A binder for this site has to cover a leucine-rich surface while also satisfying the charged side chains around it, where burying a charge without a partner is costly. The target was a zinc ribbon domain-containing protein from Streptomyces, possibly a single domain of it. Nothing was measured in a lab: the structures and all mutation effects were computational predictions.

Target sequence: MLTCPACHKALPGLPAHCYACHADLTPLRHLRALADHHFNQAVRAARARHWATASEHLARTLLLNPTDTEAQTLLTKVRHHQHLADRTPRQRRGRERGRGRGLSRRMRSRS

Starting minibinder, 86 residues: NEEDEELAEEIYSIAKSLLDFASKSKKFSSGMSEKDFVEFIADFRAARKSGKFDIKEFLKKFQSLVANFSNVINSPENRKERLKEL

Modelled complex:
Amino acid sequence: MLTCPACHKALPGLPAHCYACHADLTPLRHLRALADHHFNQAVRAARARHWATASEHLARTLLLNPTDTEAQTLLTKVRHHQHLADRTPRQRRGRERGRGRGLSRRMRSRS
Amino acid sequence: NEEDEELAEEIYSIAKSLLDFASKSKKFSSGMSEKDFVEFIADFRAARKSGKFDIKEFLKKFQSLVANFSNVINSPENRKERLKEL
């Protein structure tokens, strides 16, 4: 539940003005919209398996909203996938074309 | 890069609006004061004018300024994409 940062009344959302103290909340709406934009981009990048791009957008999400637990969780998942990609290029196909493993040594048709 | 510059300009605009909000609020919920926003804005203007702009440094300062607004900008209702679709 959201609360007005000026008067601490509960808000049914984030309106442009607080109903109780009339504070202009549009700067907070802009901040939230920017954070949400980057979060949405991060999810789209992650669906496309573009883990570095997703991580960059999540960094911006968390810059704008540092305690966003949903973004923190997604970043953990994205970093896990980046780690797996670096460590295990592919299950079976990874043996055929390993990344950065010193290609010269292992893929000479058969040692 | 162009995307980081766009982010910095949006953050600067938001920071100016938050300064206006802080200056009009009797009970500002942040531990950071109006002074901190004034300093951030002045530093941004000076860096932009001099051409010596460290985007990472200013983004870190901005994060500190907005940390106290996290409970009002957490926005599950405004997110179009969700983790469950991942």
């Amino acid at each position: 539940m959201l609360t007005c940062p000026a008067c601490h009344k509960a808000l049914p959302g984030l309106p442009a003005h607080c109903y109780a103290c009339h504070a202009d909340l549009t700067p907070l709406r802009h901040l939230r919209a920017l954070a949400d934009h980057h979060f949405n981009q991060a999810v789209r990048a992650a669906r496309a398996r573009h883990w570095a791009t997703a991580s960059e957008h999540l960094a911006r999400t968390l810059l704008l909203n540092p305690t966003d637990t949903e973004a923190q969780t997604l970043l953990t998942k994205v970093r896990h996938h980046q780690h797996l990609a670096d460590r295990t290029p592919r299950q079976r196909r990874g043996r055929e074309r390993g990344r950065g493993r010193g290609l010269s040594r292992r893929m000479r048709s058969r040692s | 890069n162009e995307e980081d510059e766009e982010l910095a300009e949006e953050i600067y605009s938001i920071a100016k609006s938050l300064l206006d909000f802080a200056s009009k609020s009797k009970k500002f919920s942040s531990g950071m004061s109006e002074k901190d926003f004034v300093e951030f804005i002045a530093d941004f203007r000076a860096a932009r004018k001099s051409g010596k702009f460290d985007i990472k440094e200013f983004l870190k300062k901005f994060q500190s300024l907005v940390a106290n607004f996290s409970n009002v900008i957490n926005s599950p209702e405004n997110r179009k994409e969700r983790l469950k679709e991942l």

The binder's first and third helices lay against target P27, L28, L31, L34, L63 and L64, while its C-terminal loop reached target D36, D68 and E70. A script chose the binder mutations. Each design was built on and compared with the best so far, the template, and its mutations were carried forward only if it ranked higher.

Design 1 changed K to G at position 27 and L to I at positions 59 and 86. K27 had grazed target P5 and A6, L59 had touched target L63, and L86 target A46 and R47. It ranked lower. Both isoleucines kept those partners, and I86 added target V43 and L74, so the contacts did not explain the loss.

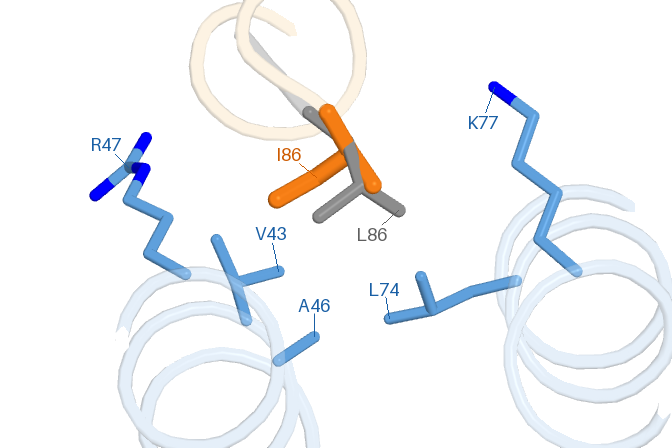
L to I at position 86, with the old side chain gray, the new one orange, and target V43, A46, R47 and L74 blue. Only one of the repeated predictions is pictured each time, with dashes for its possible hydrogen bonds; the description keeps to bonds found in a majority of the models.

Design 2 made R to Q at position 79 and L to K at position 83. R79 had formed salt bridges with target D36, D68 and E70, and L83 had brushed that E70. The pair was predicted to diminish binding. Both new residues only skimmed target E70, probably leaving the acidic cluster short of a well-placed positive charge.

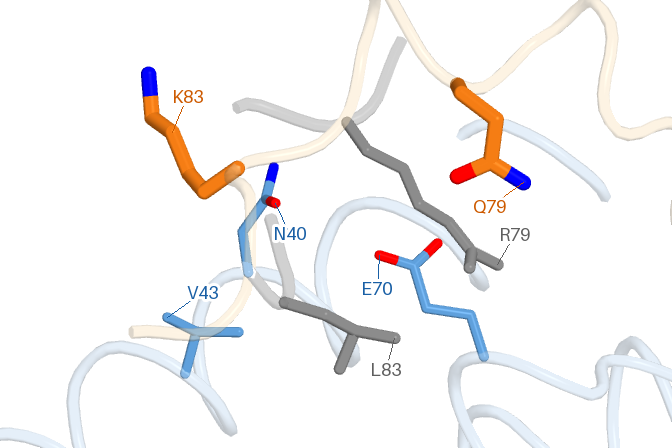
R to Q at position 79 and L to K at position 83, with target N40, V43 and E70.

Design 3 combined L to W at position 18, F to Y at position 21 and E to A at position 85. L18 had rested on target P27 and L28, F21 on target P5, D24 and L25, and E85 had grazed target R47. It ranked far lower, and no reliable binding arrangement emerged. Enlarging two neighboring interface residues may have crowded the helix.

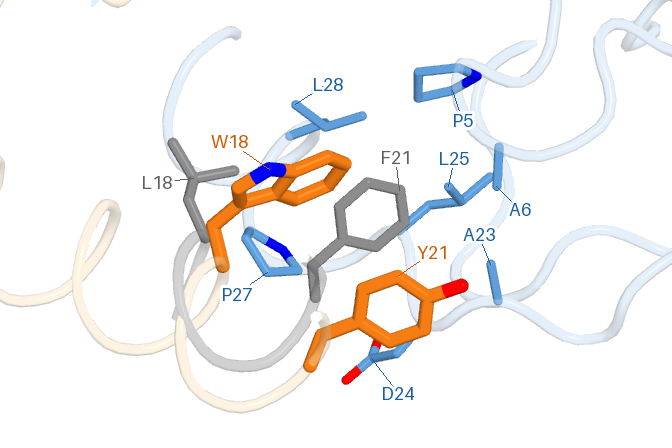
L to W at position 18 and F to Y at position 21, overlaid on the template's pose by target P5, P27 and L28.

Design 4 paired F to Y at position 21 with D to E at position 4, whose aspartate had bridged to target R60. It was predicted to bind worse. The binder's placement was uncertain, so no contact could be blamed.

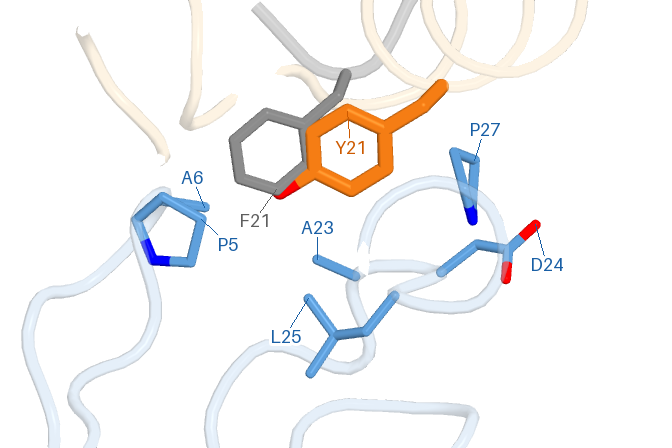
F to Y at position 21, near target P5, D24 and L25.

Design 5 introduced E to W at position 3 and E to I at position 10. E3 had paired with target R60, and E10 had leaned on target L34. This was predicted to be damaging. The binder shifted, with W3 spread over target L34, H38, R60, L63 and L64, and I10 on target L31. The added nonpolar contact apparently did not repay the salt bridges lost from binder positions 3 and 4.

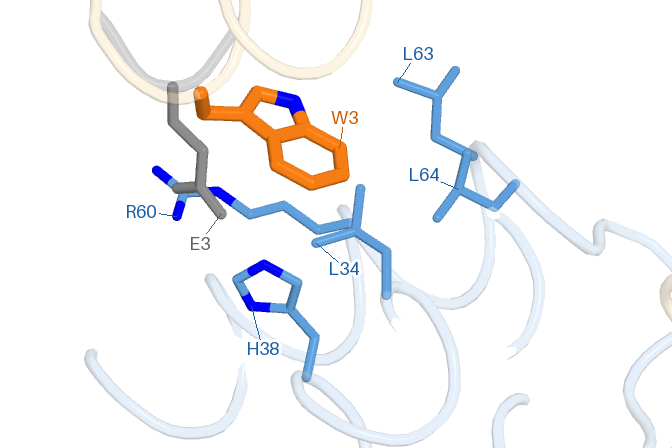
E to W at position 3, with target L34, H38 and R60.

Design 6 carried L to A at position 18, F to W at position 69 and S to A at position 70. L18 had covered target P27 and L28, F69 target P5 and L28, and S70 target T67. Predicted binding fell sharply, with no dependable pose. Shrinking one partner of target L28 while enlarging another may have spoiled the fit.

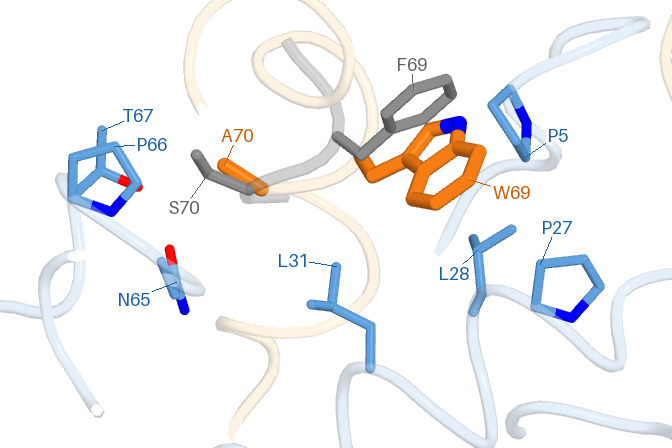
F to W at position 69 and S to A at position 70, with target P5, L28 and T67.

Design 7 changed E to G at position 10, V to I at position 66 and N to V at position 78. E10 had touched target L34, V66 target L31, and N78, faintly, target R32 and D36. The set was predicted to be tolerated. I66 added target L64 and V78 settled on target R32, perhaps offsetting the contact that glycine gave up.

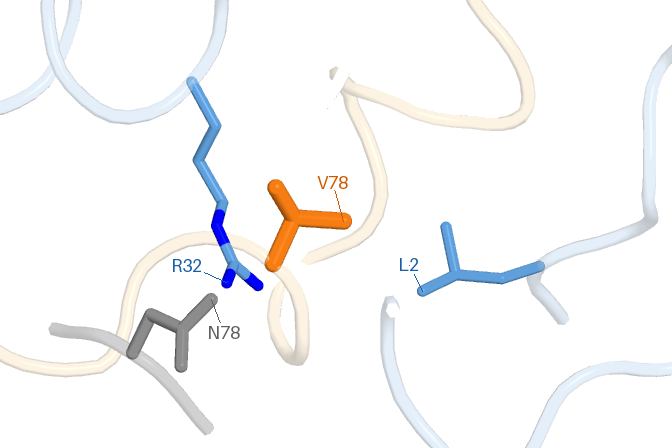
N to V at position 78, beside target L2 and R32.

Design 8 made F to Y at position 21, S to E at position 29 and A to M at position 67. F21 had sat on target P5, D24 and L25, S29 had no steady partner, and A67 had skimmed target P66. It ranked lower. M67 reached target P66, while Y21 traded target P5 and L25 for A23 and P27. All three designs with Y21 had fallen behind, suggesting that its hydroxyl fitted poorly, though it was never tested alone.

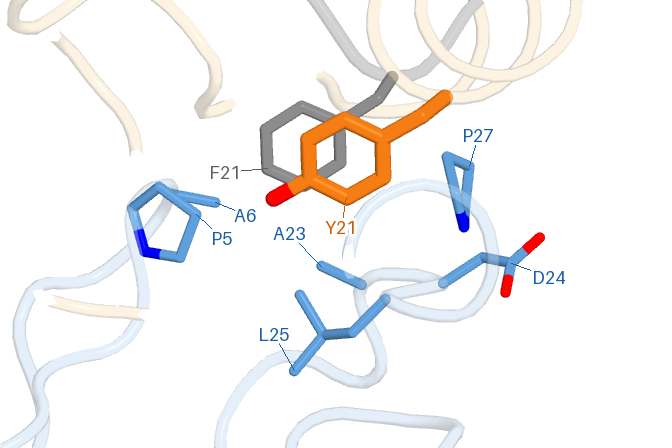
F to Y at position 21, with target P5, A23, D24 and P27.

Design 9 tried N to S at position 78 and L to A at position 83. N78 had hardly reached target R32 and D36, or L83 target E70. The ranking was essentially unchanged. S78 hydrogen-bonded to target D36, and the A83 backbone to target E70. Such loop bonds may gain little because they replace bonds to water.

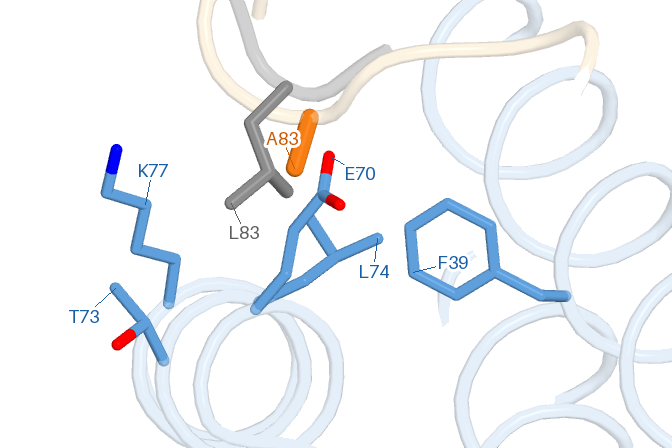
L to A at position 83, near target E70, T73 and L74.

Design 10 changed E to D at position 3 and R to Q at position 82, which had formed salt bridges with target R60 and E70, respectively. Predicted binding held steady. D3 made a backbone hydrogen bond to target R60, and Q82 lay against target F39 and V43. The charge at 82 seemed dispensable, perhaps because binder R79 remained.

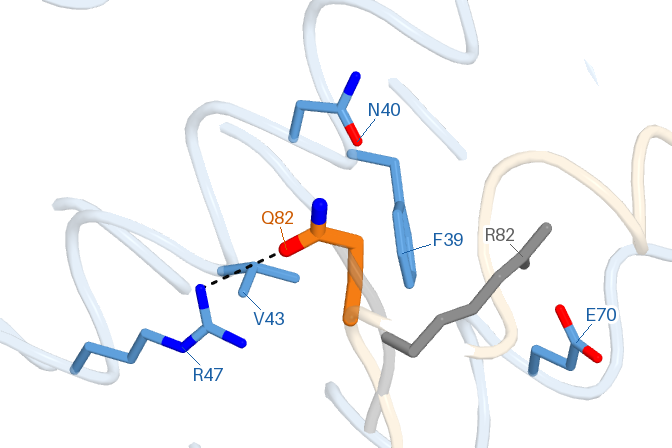
R to Q at position 82, with target F39, V43 and E70.

Design 11 combined L to I at position 59, F to H at position 69 and R to K at position 79. L59 had touched target L63, F69 target P5 and L28, and R79 the target's acidic cluster. It was predicted to bind far worse and could not be placed reliably. Histidine is more polar than phenylalanine, and lysine cannot spread hydrogen bonds as arginine does, but any of the three mutations could have contributed.

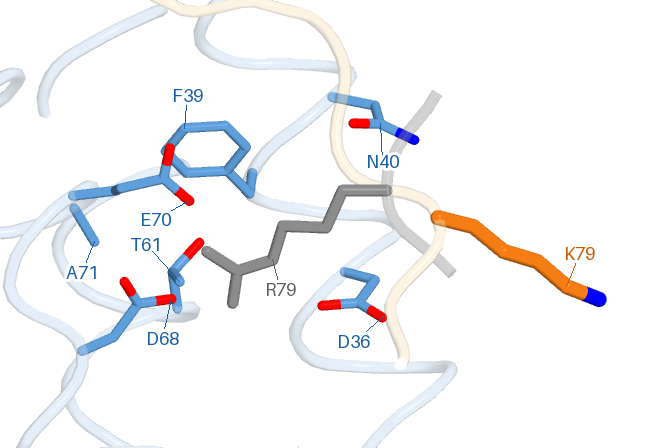
R to K at position 79, with target D36, D68 and E70.

Design 12 made S to I at position 17, S to H at position 29 and Q to K at position 63. S17 had touched target P27, and S29 nothing consistently. Q63 had contacted target L63 and P66 and hydrogen-bonded to the target L62 backbone. The design ranked higher and became the template. I17 reached target L31, K63 kept target P66, and H29 stayed free. Binder I11 and I14 gained target L63 and L64, respectively, and binder E10 bridged to target R60 as binder D4 let go. A better-seated first helix was a plausible cause.

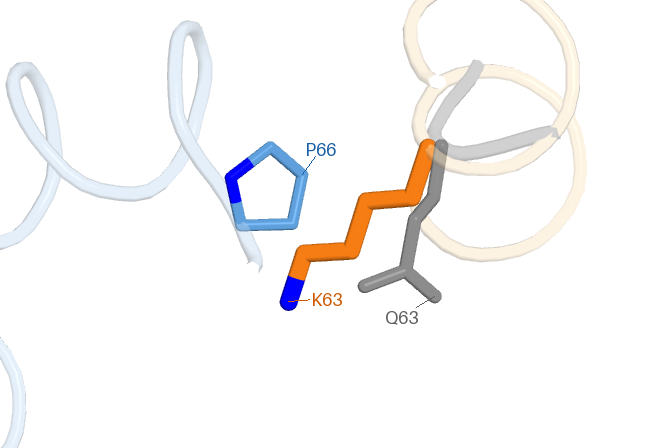
Q to K at position 63, beside target P66.

Design 13 introduced I to M at position 14 and E to R at position 85. I14 had contacted target L31, L63 and L64, and E85 had grazed target R47. The pair was predicted to boost binding and was kept. M14 spanned target L31, L34 and L64, and binder K24 gained a salt bridge to target D24. Since R85 sat near the like-charged target K77, flexible methionine fitting among leucines seemed the likelier contributor, although neither was isolated.

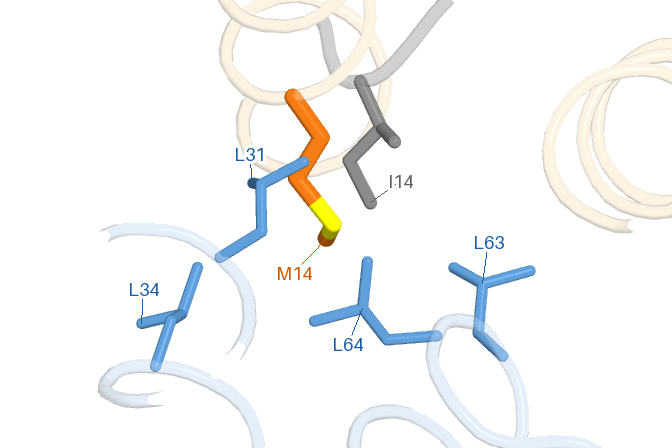
I to M at position 14, among target L31, L34, L63 and L64.

Design 14 changed V to I at position 66, A to L at position 67 and K to L at position 84. V66 had touched target L64, A67 had no steady partner, and the K84 backbone had bonded to target R47. It ranked below the template. L84 kept that bond, and I66 and L67 both met target P66, but binder F62 and I73 lost target L64. The combined bulk may have displaced the third helix.

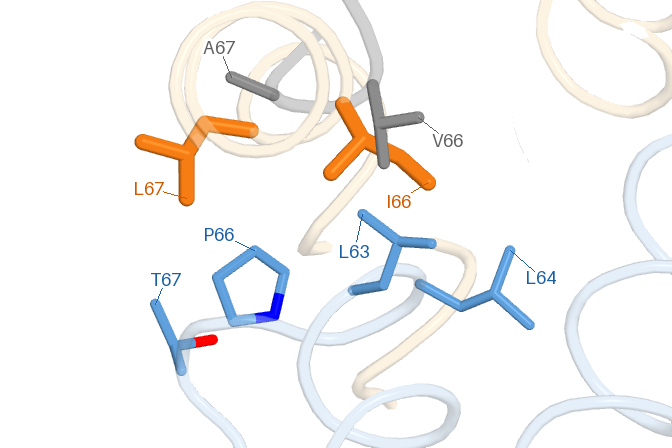
V to I at position 66 and A to L at position 67, with target L64 and P66.

Design 15 carried V to A at position 72, S to D at position 75 and E to I at position 77. V72 had covered target P5, L14 and L28, S75 had hydrogen-bonded to target R32, and E77 had brushed target L2. These mutations were predicted to be damaging. A72 retained only target P5, D75 lost target R32, and I77 found no partner. Reduced nonpolar coverage and the missing hydrogen bond were both plausible costs.

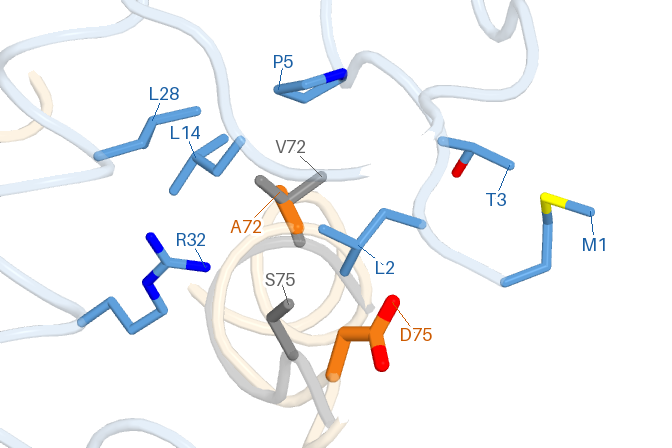
V to A at position 72 and S to D at position 75, with target P5, L14, L28 and R32.

Design 16 made L to M at position 59, N to P at position 68 and K to L at position 84. L59 had rested on target L63, N68 had grazed target P5, and K84 had made its backbone bond to target R47. The combination was predicted to be advantageous and became the template. M59 kept target L63, while P68 and L84 made little or no contact. Binder K63 gained target P66 and binder R79 regained its bridge to target D36, so the benefit may have been indirect.

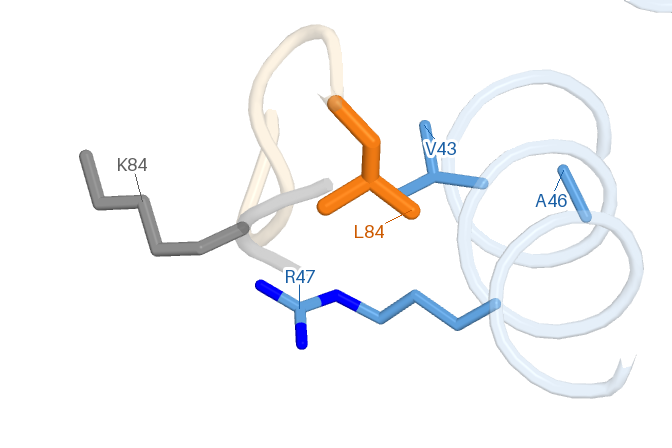
K to L at position 84, near target V43, A46 and R47.

Design 17 revisited V to I at position 66 and N to S at position 78. V66 had lain on target L64 and P66, and N78 had skimmed target R32 and D36. It ranked about level with the template. I66 kept target L64 and S78 met target R32, consistent with both positions accepting modest changes.

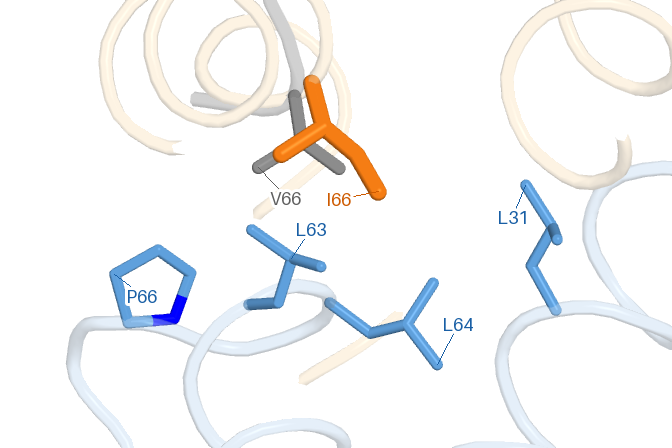
V to I at position 66, with target L31, L64 and P66.

Design 18 changed A to I at position 22, K to R at position 27 and R to G at position 82. Only R82 had held a steady partner, target E70. Predicted binding stayed about the same. I22 remained free, R27 hydrogen-bonded to the target C21 backbone, and G82 gave up the salt bridge, again suggesting that it was expendable.

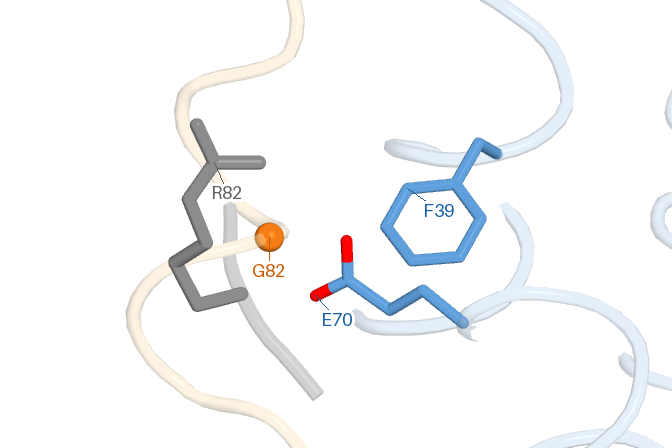
R to G at position 82, beside target F39 and E70.

The best overall was design 16, which accumulated the mutations of designs 12, 13 and 16 and ranked far higher than the start, with a confidently predicted interface.

Its sequence: NEEDEELAEEIYSMAKILLDFASKSKKFHSGMSEKDFVEFIADFRAARKSGKFDIKEFMKKFKSLVAPFSNVINSPENRKERLLRL

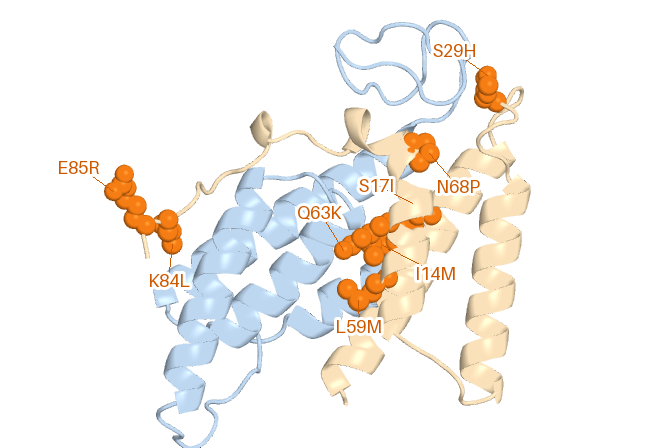
The final complex, with the target pale blue, the binder pale orange and side chains that differ from the start as orange spheres.

The predictions favored a continuous nonpolar face over target L28, L31, L63 and L64. Binder M14, I17, L18 and F21 supplied it from one helix, and M59, F62, V66, F69, V72 and I73 from the other. Around that face, they favored binder R79 against target D36, D68 and E70, and acidic side chains at binder positions 3 and 10 near target R60. Binder positions 78 and 82 were permissive.

Because mutations always came in groups, the warnings were tentative. The predictions disfavored replacing binder R79, even with lysine, putting larger or more polar rings at 21 and 69, resizing position 18, shrinking position 72, and enlarging 66 and 67 together. Extra contact alone did not reliably improve predicted binding, particularly when it disturbed contacts that were already there.